# Mutating a nanobody against the sulfur carrier protein ThiS

The target was the sulfur carrier protein ThiS from a Nitrospinota bacterium.

Target sequence: MKIMVNGEKKMIADGATIKKMLGEIFKSETGHMAVAVNLNFVPRSEYEAFALKEGDDVEVVSPQAGG

Starting nanobody, numbered sequentially along the chain: QVQLVESGGGLVQAGGSLRLSCTASGYTSNIFVTAWYRQAPGKERELVAAIVLGVRAFYADSVKGRFTISRDNTKNTVSLQMDSLKPEDTAVYYCNAEVANYPYNTVTEFWGQGTQVTVSS

A model of the two together, with the target as the first chain:
Amino acid sequence: MKIMVNGEKKMIADGATIKKMLGEIFKSETGHMAVAVNLNFVPRSEYEAFALKEGDDVEVVSPQAGG
Amino acid sequence: QVQLVESGGGLVQAGGSLRLSCTASGYTSNIFVTAWYRQAPGKERELVAAIVLGVRAFYADSVKGRFTISRDNTKNTVSLQMDSLKPEDTAVYYCNAEVANYPYNTVTEFWGQGTQVTVSS
Repeated sequence: MKIMVNGEKKMIADGATIKKMLGEIFKSETGHMAVAVNLNFVPRSEYEAFALKEGDDVEVVSPQAGG
Repeated sequence: QVQLVESGGGLVQAGGSLRLSCTASGYTSNIFVTAWYRQAPGKERELVAAIVLGVRAFYADSVKGRFTISRDNTKNTVSLQMDSLKPEDTAVYYCNAEVANYPYNTVTEFWGQGTQVTVSS
């Protein structure tokens, strides 16, 4: 299915959760990431159960790493 | 350690306003998300608003247009301005902070003790 991530089209597995999407797109350093879907903040505890849908607009934010 | 202290709760009539404050102390430099949650009796705790990196604010659909989250960096304080309050907003409001544990690529969450908001009709 197609979603938007930070303004870019991404293809991910149908029914992928936020946690699975983060691992597929960002690979590593995902532990600090904060996620909103369609302008709604998603609590971190929900990442494993939150199923994304075709056309979702996902915003991913991370703190700046030092060094 | 981060410690969070909420203030500003109380009793207000429907249509009224309250301003909640959450003040952080301790190792606060790596807080990147601060959020307000609420829990009414017999209900699950729900997100109300979050502010990311002190600048990007998000709101639950039920409070959009009525509540405003903001950060005052000079006081390590995040505030929730609650306008046009409804009886349905009655709950214990909890402050939550997410702290990045650099370099370990993990997050630790901290919670305040909660402050009661009661909106009477």

All structures and outcomes here were computed, and none was confirmed by experiment.

## Mutant 1: Ala100→Leu

With Ala100→Leu in the binder, recognition of the target was predicted to stay about the same. Alanine at this CDR3 position rested against the target's Pro63, and so did leucine. The larger side chain found no new partner, and the starting sequence remained the working design.

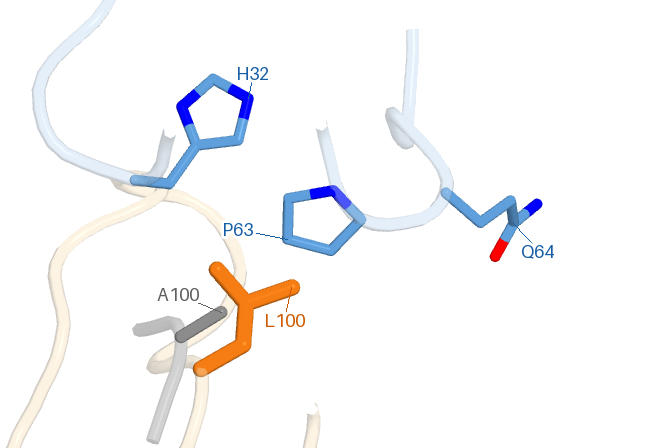
Ala100→Leu beside target His32, Pro63 and Gln64, with the old side chain in gray, the new one in orange and target residues in blue. Only one of the repeated predictions is pictured each time, with dashes for its possible hydrogen bonds; the text follows the consensus of the predictions, so the two can differ.

## Mutant 2: Phe32→Leu and Phe58→Asp

Two changes were made to the binder, Phe32→Leu and Phe58→Asp, and the predicted outcome was a steep decline in binding. Phe32 in CDR1 had lain against target Ala34 and Pro63, while Phe58 in CDR2 had covered target Ala36, Leu39 and Phe41. The mutant could not be placed reliably on ThiS. Shrinking one ring and putting a charge against a nonpolar patch could each have hurt, but this pair could not separate them.

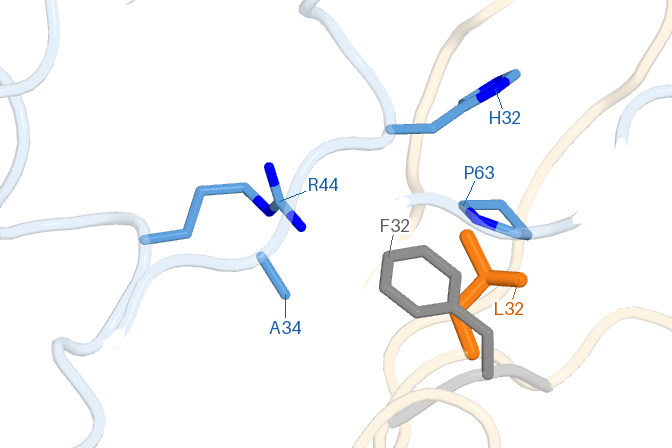
Phe32→Leu, overlaid on the earlier design's pose, with target His32, Ala34, Arg44 and Pro63.

## Mutant 3: Asn101→Tyr

My read on Asn101→Tyr was that it probably made no real difference to predicted affinity. Neither residue kept a steady contact with ThiS from this CDR3 position, so the added ring apparently had nothing to work with. Asn101 stayed.

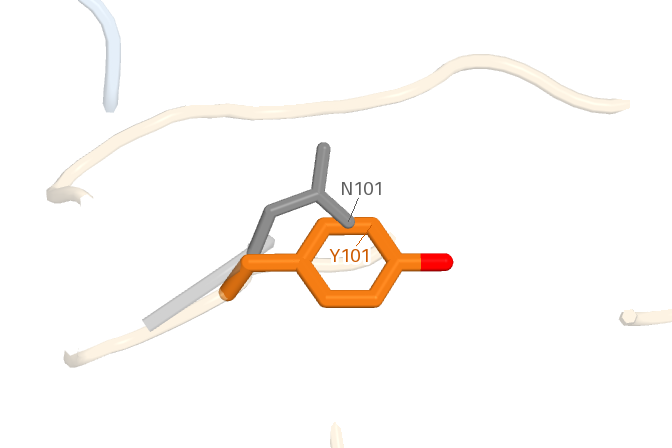
Asn101→Tyr, with no target residue near enough to be drawn.

## Mutant 4: Phe58→Val

When Phe58→Val was made, modelled recognition deteriorated sharply, and no dependable binding arrangement emerged. Valine kept the position nonpolar, but it was probably too short to span target Ala36, Leu39 and Phe41 as the ring had. Losing Phe58 was therefore enough to do serious damage even with binder Phe32 intact.

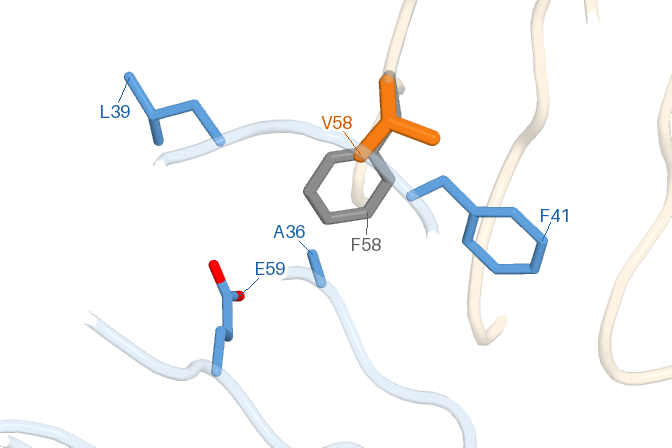
Phe58→Val, superimposed on the earlier design's pose, with target Ala36, Leu39, Phe41 and Glu59.

## Mutant 5: Tyr104→Thr

The next change was Tyr104→Thr in CDR3, and the computed outcome for binding was an improvement. Neither residue touched the target consistently in this comparison, and the gains appeared nearby: the backbone of binder Asn101 hydrogen-bonded to target His32, and binder Tyr102 settled against that same histidine. The smaller residue may have let the loop sit more closely around His32. This mutant became the working design.

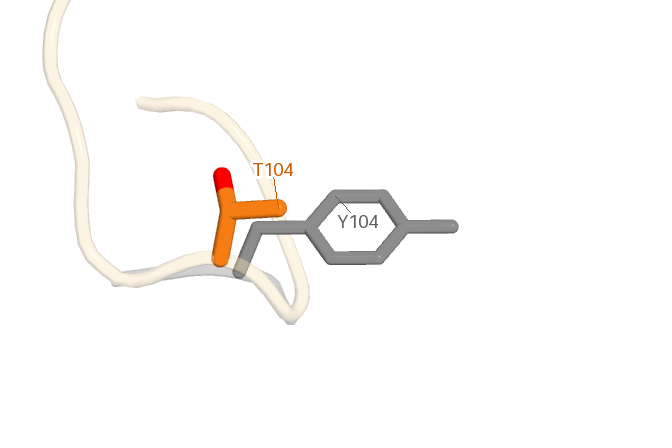
Tyr104→Thr, with no target residue lying close enough to appear.

## Mutant 6: Tyr102→Asn

I read Tyr102→Asn as a probable loss in predicted affinity. The tyrosine had leaned on target His32, which asparagine only grazed. Binder Ala100 also lost touch with target Pro63, and binder Asn105 lost its hydrogen bond to the backbone of target Gly31. That suggested the ring helped hold the surrounding loop in place, and Tyr102 was retained.

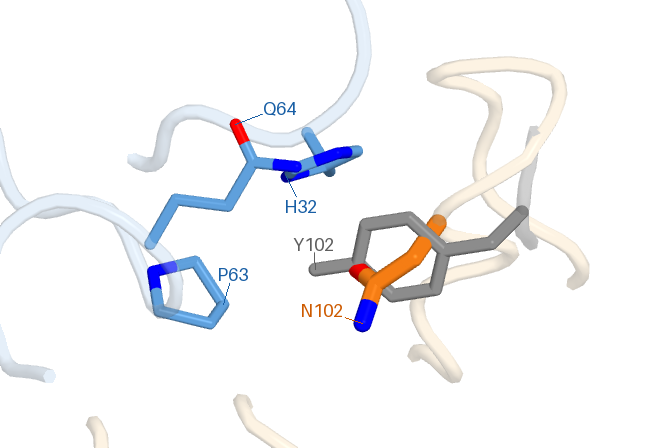
Tyr102→Asn near target His32, Pro63 and Gln64.

## Mutant 7: Ala100→Pro

With Ala100→Pro, recognition of the target was expected to improve. Alanine in the working design touched target His32 and Pro63, and proline touched the same residues, so the contacts alone did not explain the gain. Proline restricts the backbone and may have stiffened CDR3 in a useful shape, which leucine would not have done. Pro100 joined Thr104 in the working design.

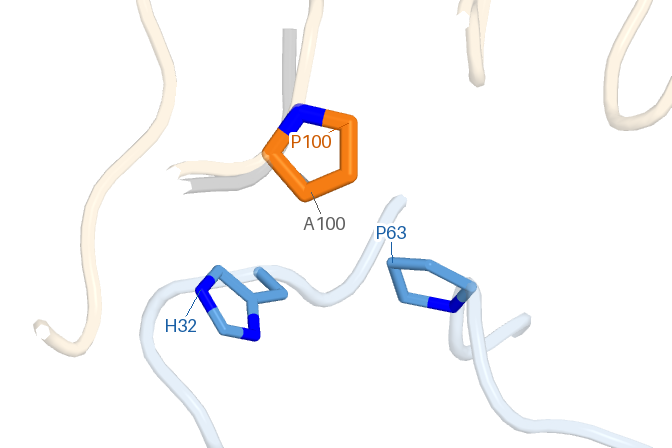
Ala100→Pro alongside target His32 and Pro63.

## Mutant 8: Phe58→Tyr and Thr104→Tyr

The binder received Phe58→Tyr and Thr104→Tyr together, and predicted binding was essentially unchanged. Like phenylalanine, Tyr58 lay against target Ala36, Phe41 and Glu59. It gave up target Leu39 but added a hydrogen bond to Glu59, and binder Arg56 picked up contact with target Val61.

In CDR3, Thr104 had by now shown a backbone hydrogen bond to target His32. Restoring tyrosine removed it, along with the His32 contacts of binder Pro100 and Asn101. A gain at one site may have offset a loss at the other, though Tyr58 was never tested alone. Neither mutation was kept.

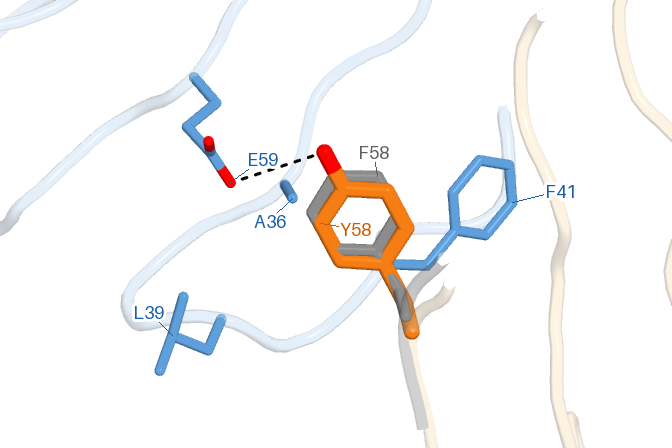
Phe58→Tyr with target Ala36, Leu39, Phe41 and Glu59.

## Mutant 9: Asn105→Ser

For Asn105→Ser, the modelling pointed to a probable loss in affinity. Asparagine had nestled against target Glu29 and Gly31 and hydrogen-bonded to the Gly31 backbone. Serine merely brushed target Gly31 and His32, and the backbone bond from binder Asn101 to His32 disappeared too. Although polar, serine seemed too short to hold this target loop, so it was dropped.

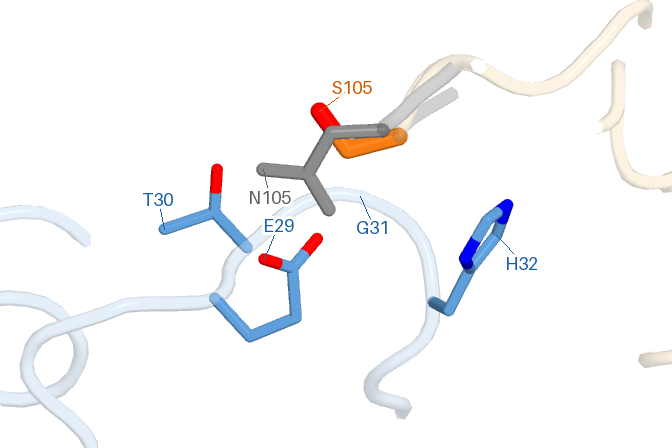
Asn105→Ser next to target Glu29, Thr30, Gly31 and His32.

## Mutant 10: Glu98→Gln

Once Glu98→Gln was introduced, predicted recognition fell off severely, leaving no trustworthy model of the complex. Glu98 in CDR3 had formed a salt bridge with Arg44 on a target helix. Glutamine has nearly the same size and shape but no charge, which strongly suggested that the negative charge was what mattered. Glu98 stayed.

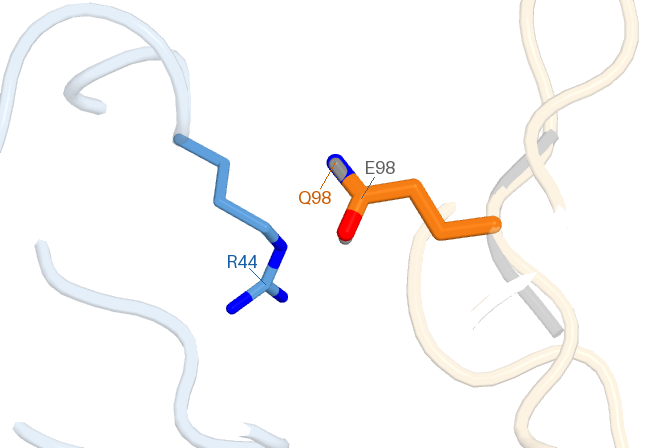
Glu98→Gln, laid over the earlier design's pose, with target Arg44.

## Mutant 11: Val52→Phe and Glu98→Ser

Two mutations went in, Val52→Phe and Glu98→Ser, and the computed outcome was a large decline in binding. Val52 in CDR2 had sat against target Phe41 and Val61, where a ring might have been crowded, and serine could not replace the salt bridge to target Arg44. The mutant found no convincing position on ThiS. Since removing the charge at 98 had already been so costly, this said little about Phe52 itself.

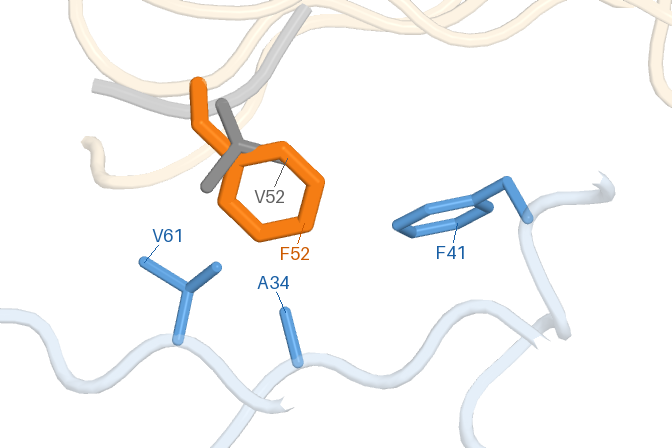
Val52→Phe, placed on the earlier design's pose, with target Ala34, Phe41 and Val61.

## Mutant 12: Val33→Ala

My take on Val33→Ala was a probable large loss in predicted affinity. Valine in CDR1 had pressed against target Phe41, whereas alanine made no lasting contact.

The neighbors rearranged as well. Binder Phe32 traded target Val61 for His32 and Met33, and binder Val52 reached target Ala34. In CDR3, Pro100 lost target Pro63 and Asn101 lost its bond to target His32. Removing two methyl groups apparently let the binder slip into a poorer fit, so Val33 was kept.

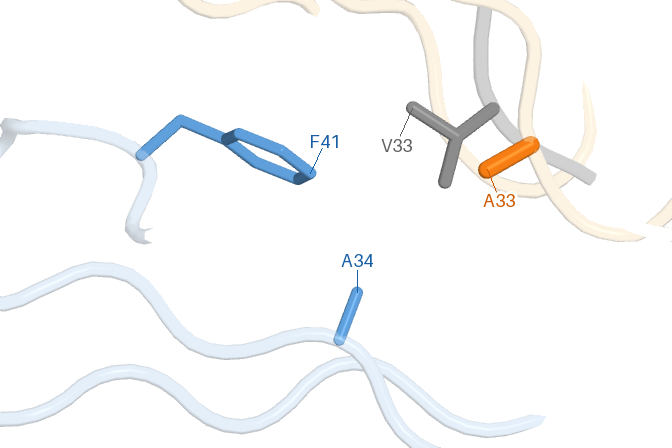
Val33→Ala with target Ala34 and Phe41.

## Mutant 13: Phe58→Ile

With Phe58→Ile, recognition was predicted to deteriorate drastically, and the binder again had no reliable placement. Isoleucine is larger than valine and strongly hydrophobic, yet it did not substitute for the ring against target Ala36, Leu39, Phe41 and Glu59. Only tyrosine had been tolerated here, so I inferred that the site called for a broad, flat aromatic face. Phe58 remained.

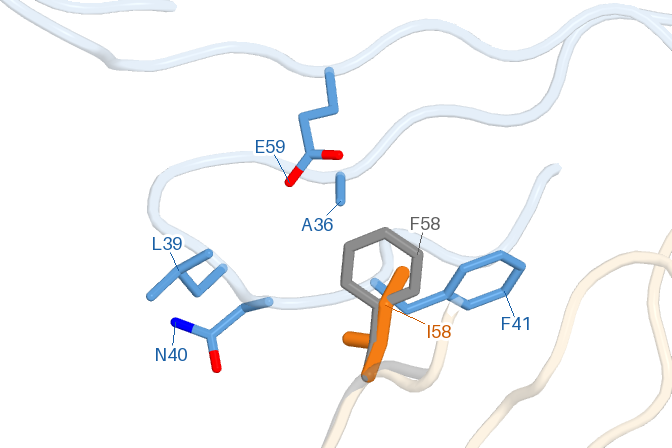
Phe58→Ile, overlaid on the earlier design's pose, with target Ala36, Leu39, Asn40, Phe41 and Glu59.

## Mutant 14: Tyr59→Glu and Asn105→Asp

The binder was changed by Tyr59→Glu and Asn105→Asp, and the predicted outcome for binding was an improvement. Its CDR2 position 59 was peripheral: tyrosine skimmed target Leu39 and Asn40, and glutamate skimmed only Asn40.

Asp105 preserved asparagine's contacts with target Glu29 and Gly31, and hydrogen-bonded to the backbone of Thr30 as well as Gly31. Elsewhere, binder Leu47 gained target Pro43, while binder Phe58 lost the target's Glu59. A carboxylate accepts hydrogen bonds well from backbone NH groups, making Asp105 a plausible contributor, but neither mutation was tested alone. Both entered the working design.

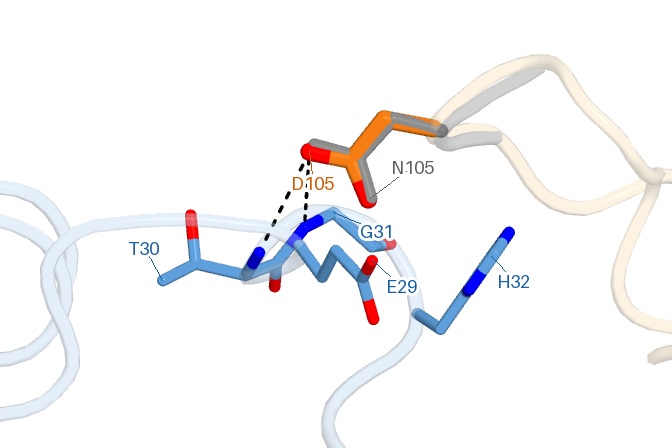
Asn105→Asp beside target Glu29, Thr30, Gly31 and His32.

## Mutant 15: Val107→Glu

I took Val107→Glu to be a probable loss in modelled affinity. Valine in CDR3 had touched target His32 and Arg44. Glutamate kept both, adding a hydrogen bond to the histidine and a salt bridge to the arginine, and binder Val52 gained target Ala34.

However, binder Asn101 lost its backbone bond to target His32, and binder Asp105 lost target Glu29 and its bond to Thr30. The new polar contacts seemingly did not repay the disturbance to the loop, perhaps because binder Glu98 already paired with Arg44. Val107 stayed.

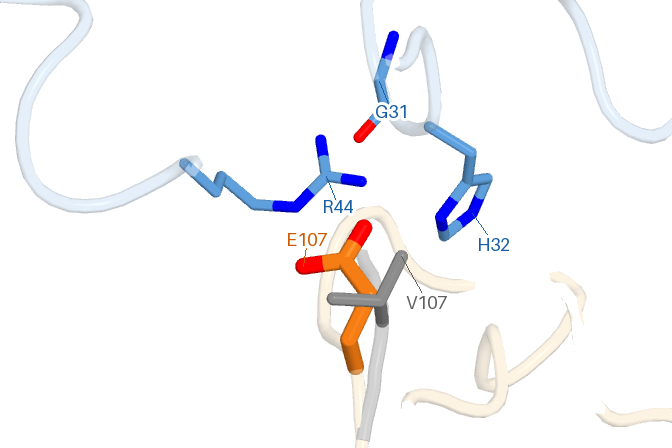
Val107→Glu with target Gly31, His32 and Arg44.

## Mutant 16: Arg56→Pro and Asp105→Tyr

When Arg56→Pro and Asp105→Tyr were combined, predicted recognition worsened greatly. Proline in CDR2 gave up the arginine's salt bridge to target Glu59 and made no steady contact in its place. Tyr105 lay against target Glu29 and His32 and made backbone-to-backbone bonds with Gly31 and His32, but the aspartate's bond to Thr30 was gone.

Binder Pro100, Asn101 and Thr104 all lost their hold on target His32, although binder Val52 and Phe58 picked up target Ala34 and Asn40, respectively. Either mutation could have driven the decline, and neither was kept.

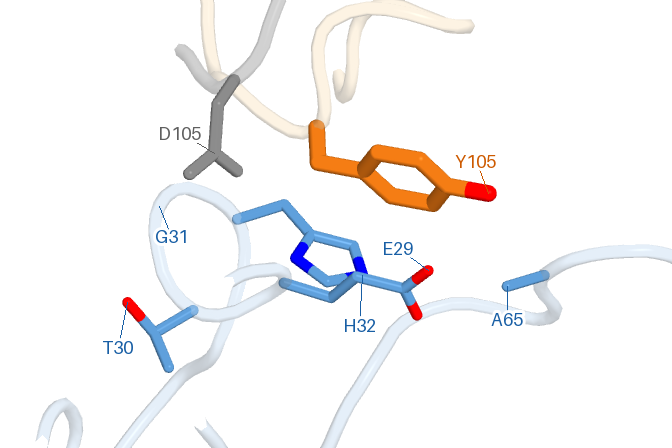
Asp105→Tyr with target Glu29, Thr30, Gly31, His32 and Ala65.

## The best design and what ThiS wanted

Mutant 14 was the best overall, carrying Tyr59→Glu, Ala100→Pro, Tyr104→Thr and Asn105→Asp. It was predicted to bind far better than the starting nanobody, with a confidently modelled interface.

Final sequence: QVQLVESGGGLVQAGGSLRLSCTASGYTSNIFVTAWYRQAPGKERELVAAIVLGVRAFEADSVKGRFTISRDNTKNTVSLQMDSLKPEDTAVYYCNAEVPNYPTDTVTEFWGQGTQVTVSS

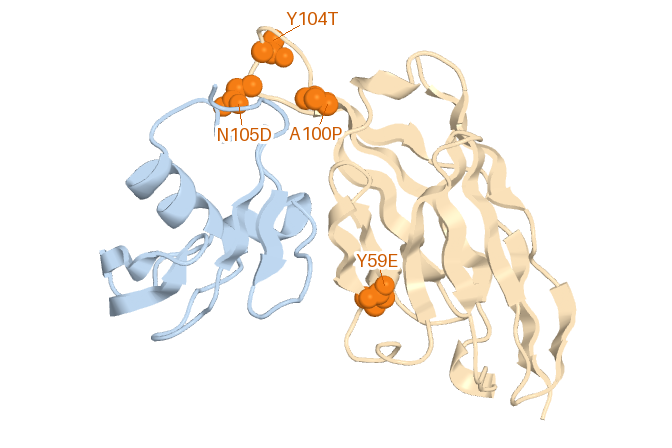
The whole final complex, with ThiS in pale blue, the binder in pale orange and side chains that differ from the start as orange spheres.

The predictions favored close nonpolar cover over target Phe41 and its neighbors. That meant an aromatic ring at binder position 58 and valine at 33, supported by Phe32, Leu47, Ala50, Val52 and Leu53 across a surface extending to target Val61 and Pro63. They also favored a negative charge at binder 98, facing target Arg44. Binder Arg56 paired with target Glu59, although its value was never isolated.

The target loop from Glu29 to His32 was best served by a well-seated CDR3: proline at 100, an aromatic ring at 102, threonine at 104, aspartate or asparagine at 105, and a small nonpolar residue at 107. Several of the hydrogen bonds to His32 came from the binder's backbone, so loop shape appeared to matter alongside side-chain chemistry.

The predictions argued against aliphatic replacements for binder Phe58, neutralizing Glu98, and trimming Val33, Tyr102 or residue 105. They also disfavored glutamate at 107, where a new salt bridge came at the expense of the rest of the loop's grip.